# Reading a minibinder interface, mutation by mutation

The surface this 94-residue helical minibinder covers is a patchwork of loops and helices on 3-oxoacid-processing enzyme 3-oxoadipate CoA-transferase subunit B, from Candidatus Lokiarchaeota archaeon. The target sequence may represent just one domain.

Target: MRYRRVELLVLEASKVIQNGDICVIGQGIPMTAGAIAKREHAPNSIILTEAGMVDVDIFQNLEDIADPGCTKGFSYSINLFDVFTTIVNRGFADLCMLGAAQVDKFGNINTTVVGDYDIMSRSDMKLPGSGGANEFAGHCKRTAITVVGGRFVDKLDYITSPGWLKGGNSRKKAGLPGGPSTVFSQQGIFRFEEDSKEMFLSAIYPNTEVEDIKENVPWDLKTAEDFGGEIKKCSPPSSEHINFMREFEPFLGISGHEGRLLQAQALPGYYEKKNTKNN

Starting binder: MKEKVIERIAEIAKEFYGIEDDDEENTKDFIRLILDALEERGIKDPDVFKLAAVPILEDIANDKGKVKLAEEIKKNSEDILGEELYELLKEYAK

Predicted structure:
């Protein structure tokens, strides 16, 4: 193998971003997918992070209105959170792309690392969207989920972003628009059956067996073949895509507490003020 | 020294999920990618390299779809890494 499966995951995830989309992109893996899309097939997409840090030009006037007198030390995340809330609540977000530590049969997700609650409660380690922005993901037109180092589970420890809830019409009855359309794992790609909203395997990566995927899924996983389709086989990424991803994010796919710390150190400017003390 | 560190981490990975010989060079290329990225950012701390080894091993296991093995690697990191790797990391970081 000349590439990592997470690199193929990122490339395939990038394809759901359409040119001109307003995207809410979670930290980590979804950011690299956004970078590919914006460089190649979606240059006019507007990419917002859960912290509101990327491509906010369309909303500069809202920042001026919200805090015209503040020029110092003000947390930009509070101002960008208000802009982010307005965008999502008014239905401007076409796509939400979120990473998951856990995902269930109906695409409900938990972004909190299992058994690692104390890290999530620390002020320096809090993810901006873990409590509030996950509710906002319920208002996007489409949701794509990435699972790297995560698990498929019968029961989530906590739902941080609703999917199809209990399946069927339960999400619609709850008044939530949209819903999850695609799950990208390191082994394959999953979609949701139109009526039951049950997850099924839609595509596999090279050198992957369906039975190996089923071993990691605790329910009776259906496939595209159960619904009259075919399980697609993904093509390997090109060398150009591999090189771009490795230059953009060399720590791509590294998960867990230590992995997130390393990923944060690898992002240019993300912890710029903290990095000045390490030099 | 970097090649010795790469080889030791790849050997540990083989012990935990049994990488096949034709996959071994891809595993080494990944480990090299991570070490090169740390060096490029001015990080030459053996303790940081040791912390990086755990998520590298977890990613290798997850890449092969061995989710339970990845969880065991996380739980047993001190037993997995051992002093041999740490001594190599100290030499590499000098």

All structures and binding effects here are computed, and none has been tested experimentally. Each variant mutates the current lead, the best binder so far, and is judged against it.

## I60V, N62L and K74R

Problem: Binder I60 has no stable contact, N62 grazes target G149, Q186 and Q187, and K74 forms a salt bridge with target E258. Are these mutations predicted to help, hurt or be neutral?

Solution: They hurt. L62 rests on target Q186, but R74 loses the salt bridge and the binder shifts, pulling F30 off target I254 and R41 off target A266. Keeping a positive charge does not guarantee keeping its partner.

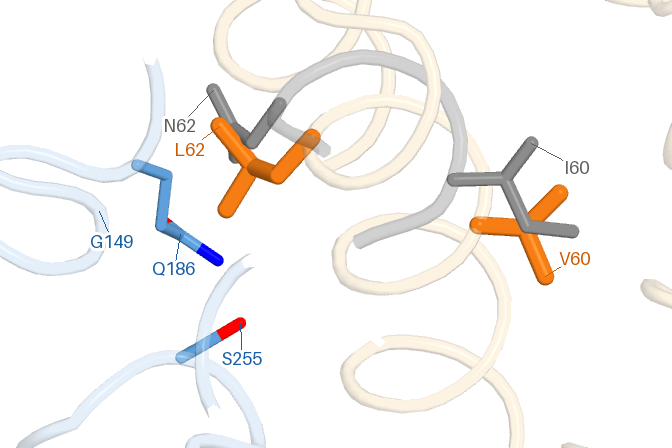
N62L and I60V near target G149, Q186 and S255, with old side chains gray, new ones orange and target residues blue. Throughout, dashed lines are the polar contacts of just the one model drawn; the text goes by what most predictions agree on, which may be fewer bonds.

## D22G and N26Y

Problem: Binder D22 makes no lasting contact, while N26 lies against target R2 and hydrogen-bonds to the target Y3 backbone. Good or bad for predicted binding?

Solution: Bad. Y26 reaches target R2 and R4 but gives up the hydrogen bond. The ring may be too bulky here, or glycine may loosen helix 2.

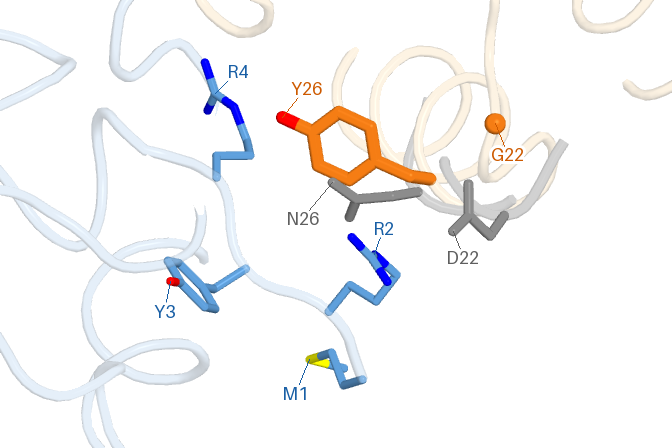
N26Y and D22G with target R2, Y3 and R4.

## D22T and V67W

Problem: Binder D22 is free of the target, and V67 nestles against target R151 and N216. Is this variant expected to bind worse than the current lead?

Solution: Yes, it is. W67 keeps both neighbors and adds a backbone hydrogen bond to target R151. Distant contacts rearrange, and binder R41 loses its hydrogen bond to target A266, so the large ring may tilt the binder.

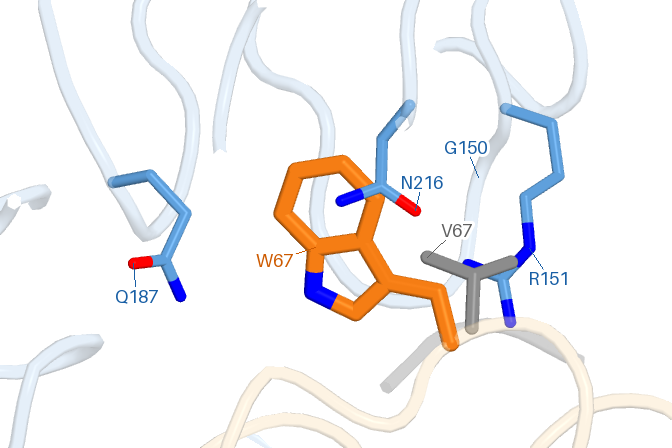
V67W with target R151, Q187 and N216.

## N26I, I31V and D59A

Problem: Binder N26 meets target R2 and Y3, I31 has no regular partner, and D59 forms a salt bridge with target R4. How do these mutations rate: helpful, harmful or neutral?

Solution: They are predicted to help greatly, and this variant becomes the current lead. I26 lies along target R2 and R4, A59 skims target Q186, G253 and I254, and binder D63 gains a hydrogen bond to target Q186. Burying aspartate beside nonpolar I254 may cost more than its salt bridge repays, though no mutation is tested alone.

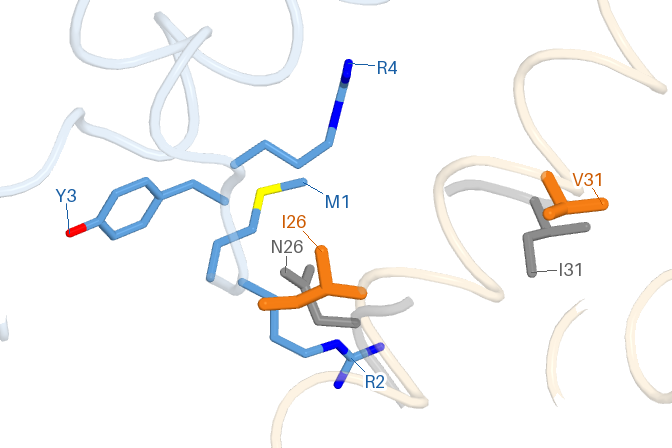
N26I and I31V with target R2, Y3 and R4.

## L33V, G42R and E71S

Problem: Binder L33 touches target R246 and P250, G42 sits in a loop without steady contacts, and E71 pairs its charge with target R151. Good or bad for modeled binding?

Solution: Very bad, so the current lead stays. V33 keeps its neighbors, R42 finds no partner, and S71 offers target R151 only a hydrogen bond. The lost salt bridge is a plausible cause, as is losing a flexible loop glycine.

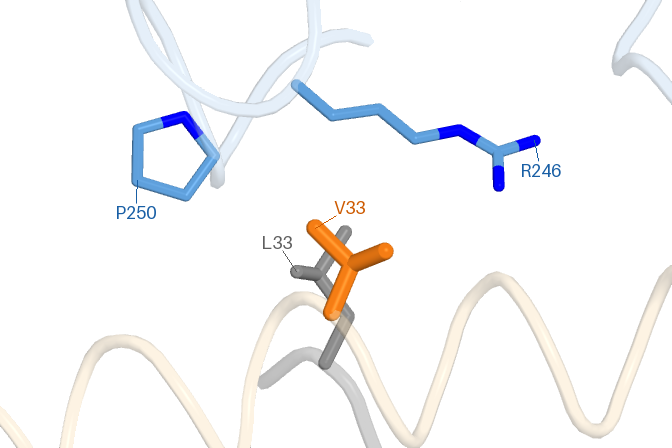
L33V with target R246 and P250.

## P55L and E71D

Problem: Binder P55, in helix 3, touches target E258, and E71 forms a salt bridge with target R151. Does predicted binding get worse?

Solution: No, it gets better, and both mutations join the current lead. D71 keeps the salt bridge, while L55 spreads across target I254, E258 and L262. Leucine probably fills this largely nonpolar patch better and suits a helix better than proline, although D71 may contribute.

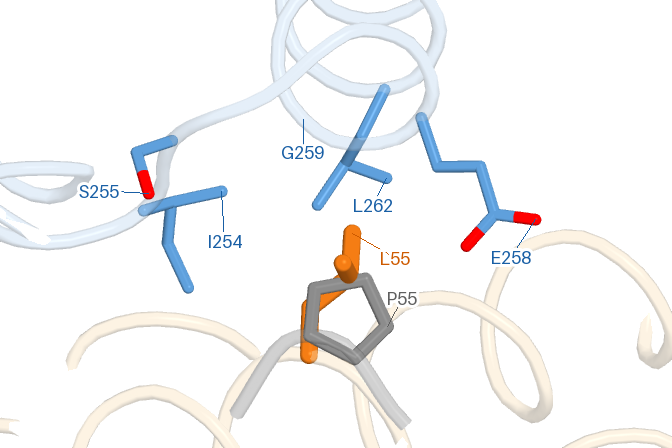
P55L with target I254, E258 and L262.

## L55V, A59D and V67E

Problem: Binder L55 covers target I254, E258 and L262, A59 skims target Q186, G253 and I254, and V67 meets target R151 and N216. Is the expected effect helpful, harmful or neutral?

Solution: Harmful. D59 and E67 form salt bridges with target R4 and R151 respectively, while V55 retains only target I254. The new charge pairs apparently fail to offset reduced packing or the cost of shedding water.

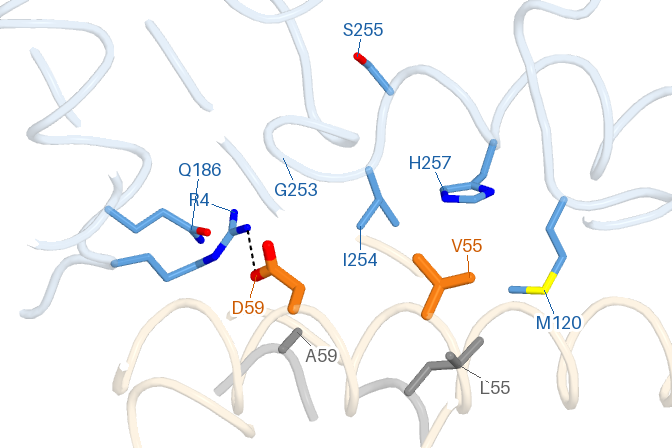
L55V and A59D with target R4, G253 and I254.

## I26D, L55K and A59V

Problem: Binder I26 lies along target R2 and R4, L55 spans target I254, E258 and L262, and A59 just reaches target I254. Good or bad for computed binding?

Solution: Very bad. D26 loses target R4, and V59 presses on target I254. K55 forms a salt bridge with target E258 but leaves L262. Trading nonpolar contacts for charges probably costs binding, and valine may crowd position 59.

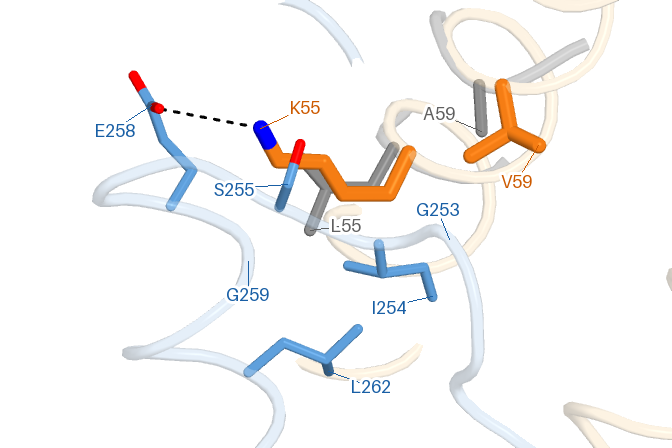
L55K and A59V with target I254, E258 and L262.

## E25M, F30E and A52L

Problem: Binder E25 touches target R2, F30 sits against target R4 and I254, and A52 meets target L262. Should this variant bind worse than the current lead?

Solution: Yes, it is predicted to. M25 stays on target R2, and L52 moves to target L261. E30 forms a salt bridge with target R4 but abandons I254, which suggests that charge replaces this aromatic ring poorly.

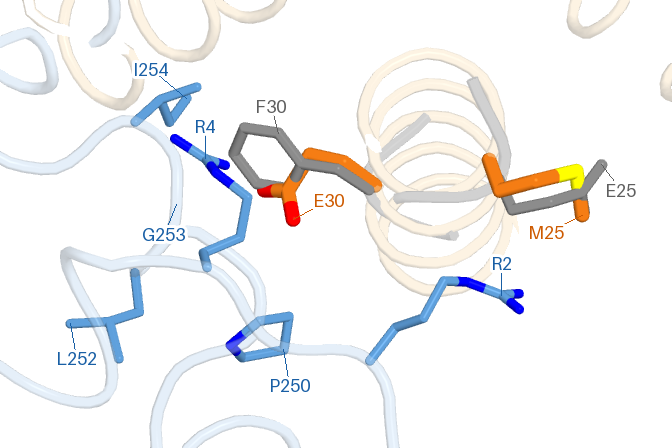
F30E and E25M with target R2, R4 and I254.

## R41S, L55V and V67T

Problem: Binder R41 hydrogen-bonds to the target A266 backbone, L55 covers target I254, E258 and L262, and V67 touches target R151 and N216. Do these mutations help, hurt or leave predicted binding alone?

Solution: They are roughly neutral, and the current lead stays. S41 drops its hydrogen bond and V55 loses target L262. However, T67 hydrogen-bonds to target N216 and R151, and binder A37 and E40 reach target Y270, so gains may balance losses.

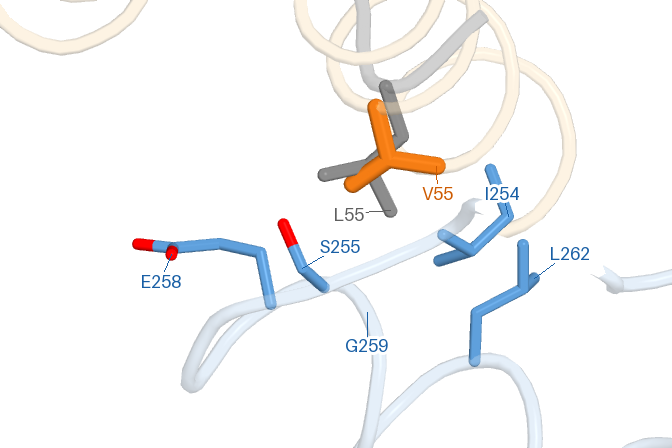
L55V with target I254, E258 and L262.

## N62F and K64F

Problem: Binder N62 now touches target G149 and hydrogen-bonds to target R151, while K64 sits near the like charge of target R5. Good or bad for expected binding?

Solution: Neither, and the mutations are not kept. F62 rests on target G149 and R151, and its backbone hydrogen-bonds to target Q187. F64 removes the like charge but hardly reaches the target. Perhaps these gains only repay the lost hydrogen bond.

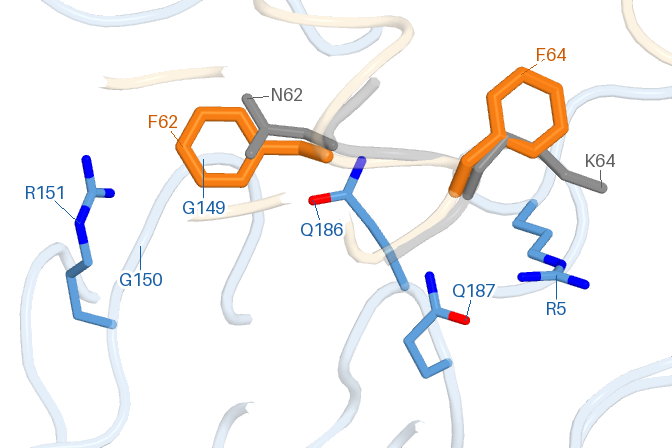
N62F and K64F with target R5, G149, R151 and Q187.

## I34V, L38E and L55F

Problem: Binder I34 and L38 both contact target F251, and L55 lies over target I254, E258 and L262. Is modeled binding worse afterward?

Solution: Yes, it is worse. F55 extends to target L261, and V34 and E38 stay on target F251, but binder A37 and L51 lose contacts. A charge probably suits the F251 ring poorly, and F55 may displace its neighbors.

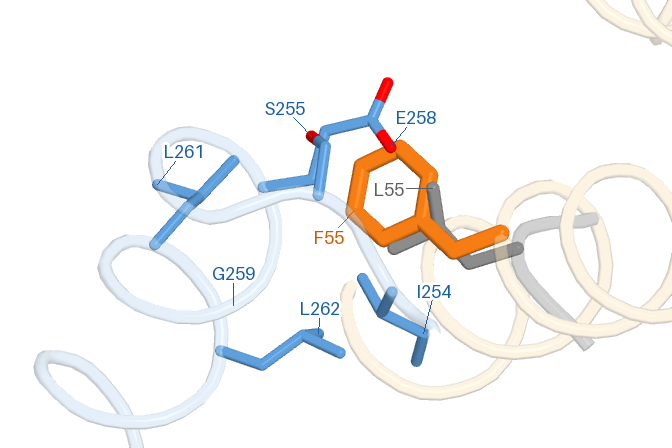
L55F with target I254, E258, L261 and L262.

## E25W, D29Q and A52I

Problem: Binder E25 touches target R2, D29 forms a salt bridge with that arginine, and A52 meets target L262. Helpful, harmful or neutral in the model?

Solution: Harmful. W25 stays on target R2, but Q29 lets go. I52 keeps target L262 while binder L55 loses it. Both the missing salt bridge and crowding at position 52 could be responsible.

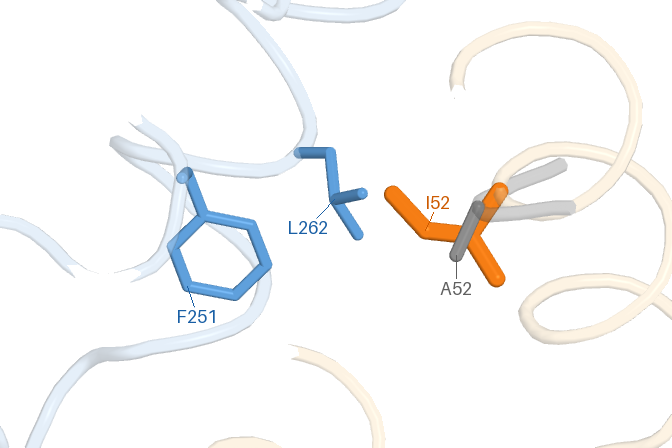
A52I with target F251 and L262.

## I26N, D71E and D79E

Problem: Binder I26 contacts target R2 and R4, D71 pairs with target R151, and D79 has no steady partner. Good or bad for predicted binding?

Solution: Neither, so the current lead stands. N26 regains its hydrogen bond to the target Y3 backbone, E71 keeps the salt bridge, and binder K74 pairs with target E258. That these reversions cost so little hints that D59A and P55L matter more to the earlier gains.

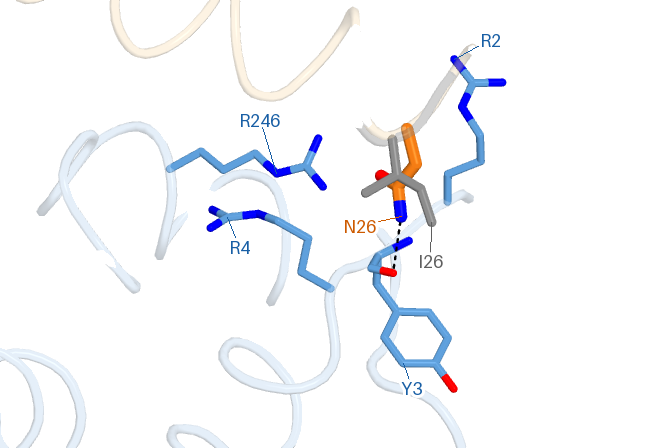
I26N with target R2, Y3 and R4.

## What this target wants

The best design carries N26I, I31V, P55L, D59A and E71D, and is predicted to bind far better than the start.

Final binder: MKEKVIERIAEIAKEFYGIEDDDEEITKDFVRLILDALEERGIKDPDVFKLAAVLILEAIANDKGKVKLADEIKKNSEDILGEELYELLKEYAK

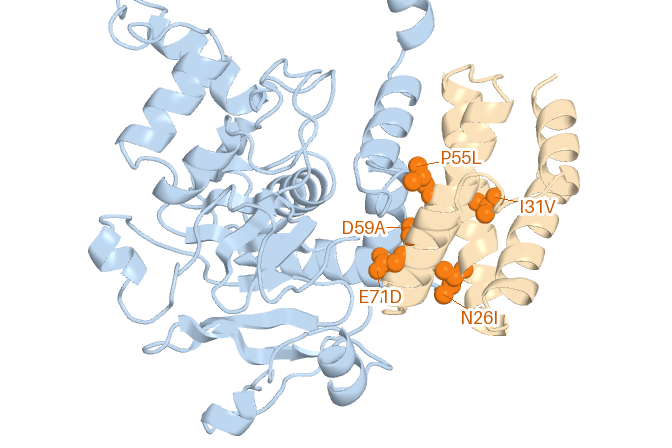
The final complex, with the target pale blue, the binder pale orange and the side chains that differ from the start as orange spheres.

The predictions favor a nonpolar center: binder F30 against target R4 and I254, I34, A37 and L38 around target F251, and leucine at 55 across target I254 and L262. Alanine appears to suit binder positions 52 and 59.

Around that center, they favor acids at binder 29 and 71, facing target R2 and R151, with either aspartate or glutamate at 71. Binder D63, never varied, hydrogen-bonds to target R5, V6, Q186 and Q187. Position 26 accepts isoleucine or asparagine, and 67 valine or threonine.

Because the mutations come in groups, each preference is an inference. The predictions discourage charges at binder 30, 38, 55 and 59, even when a salt bridge forms, and large rings at 26, 55 and 67.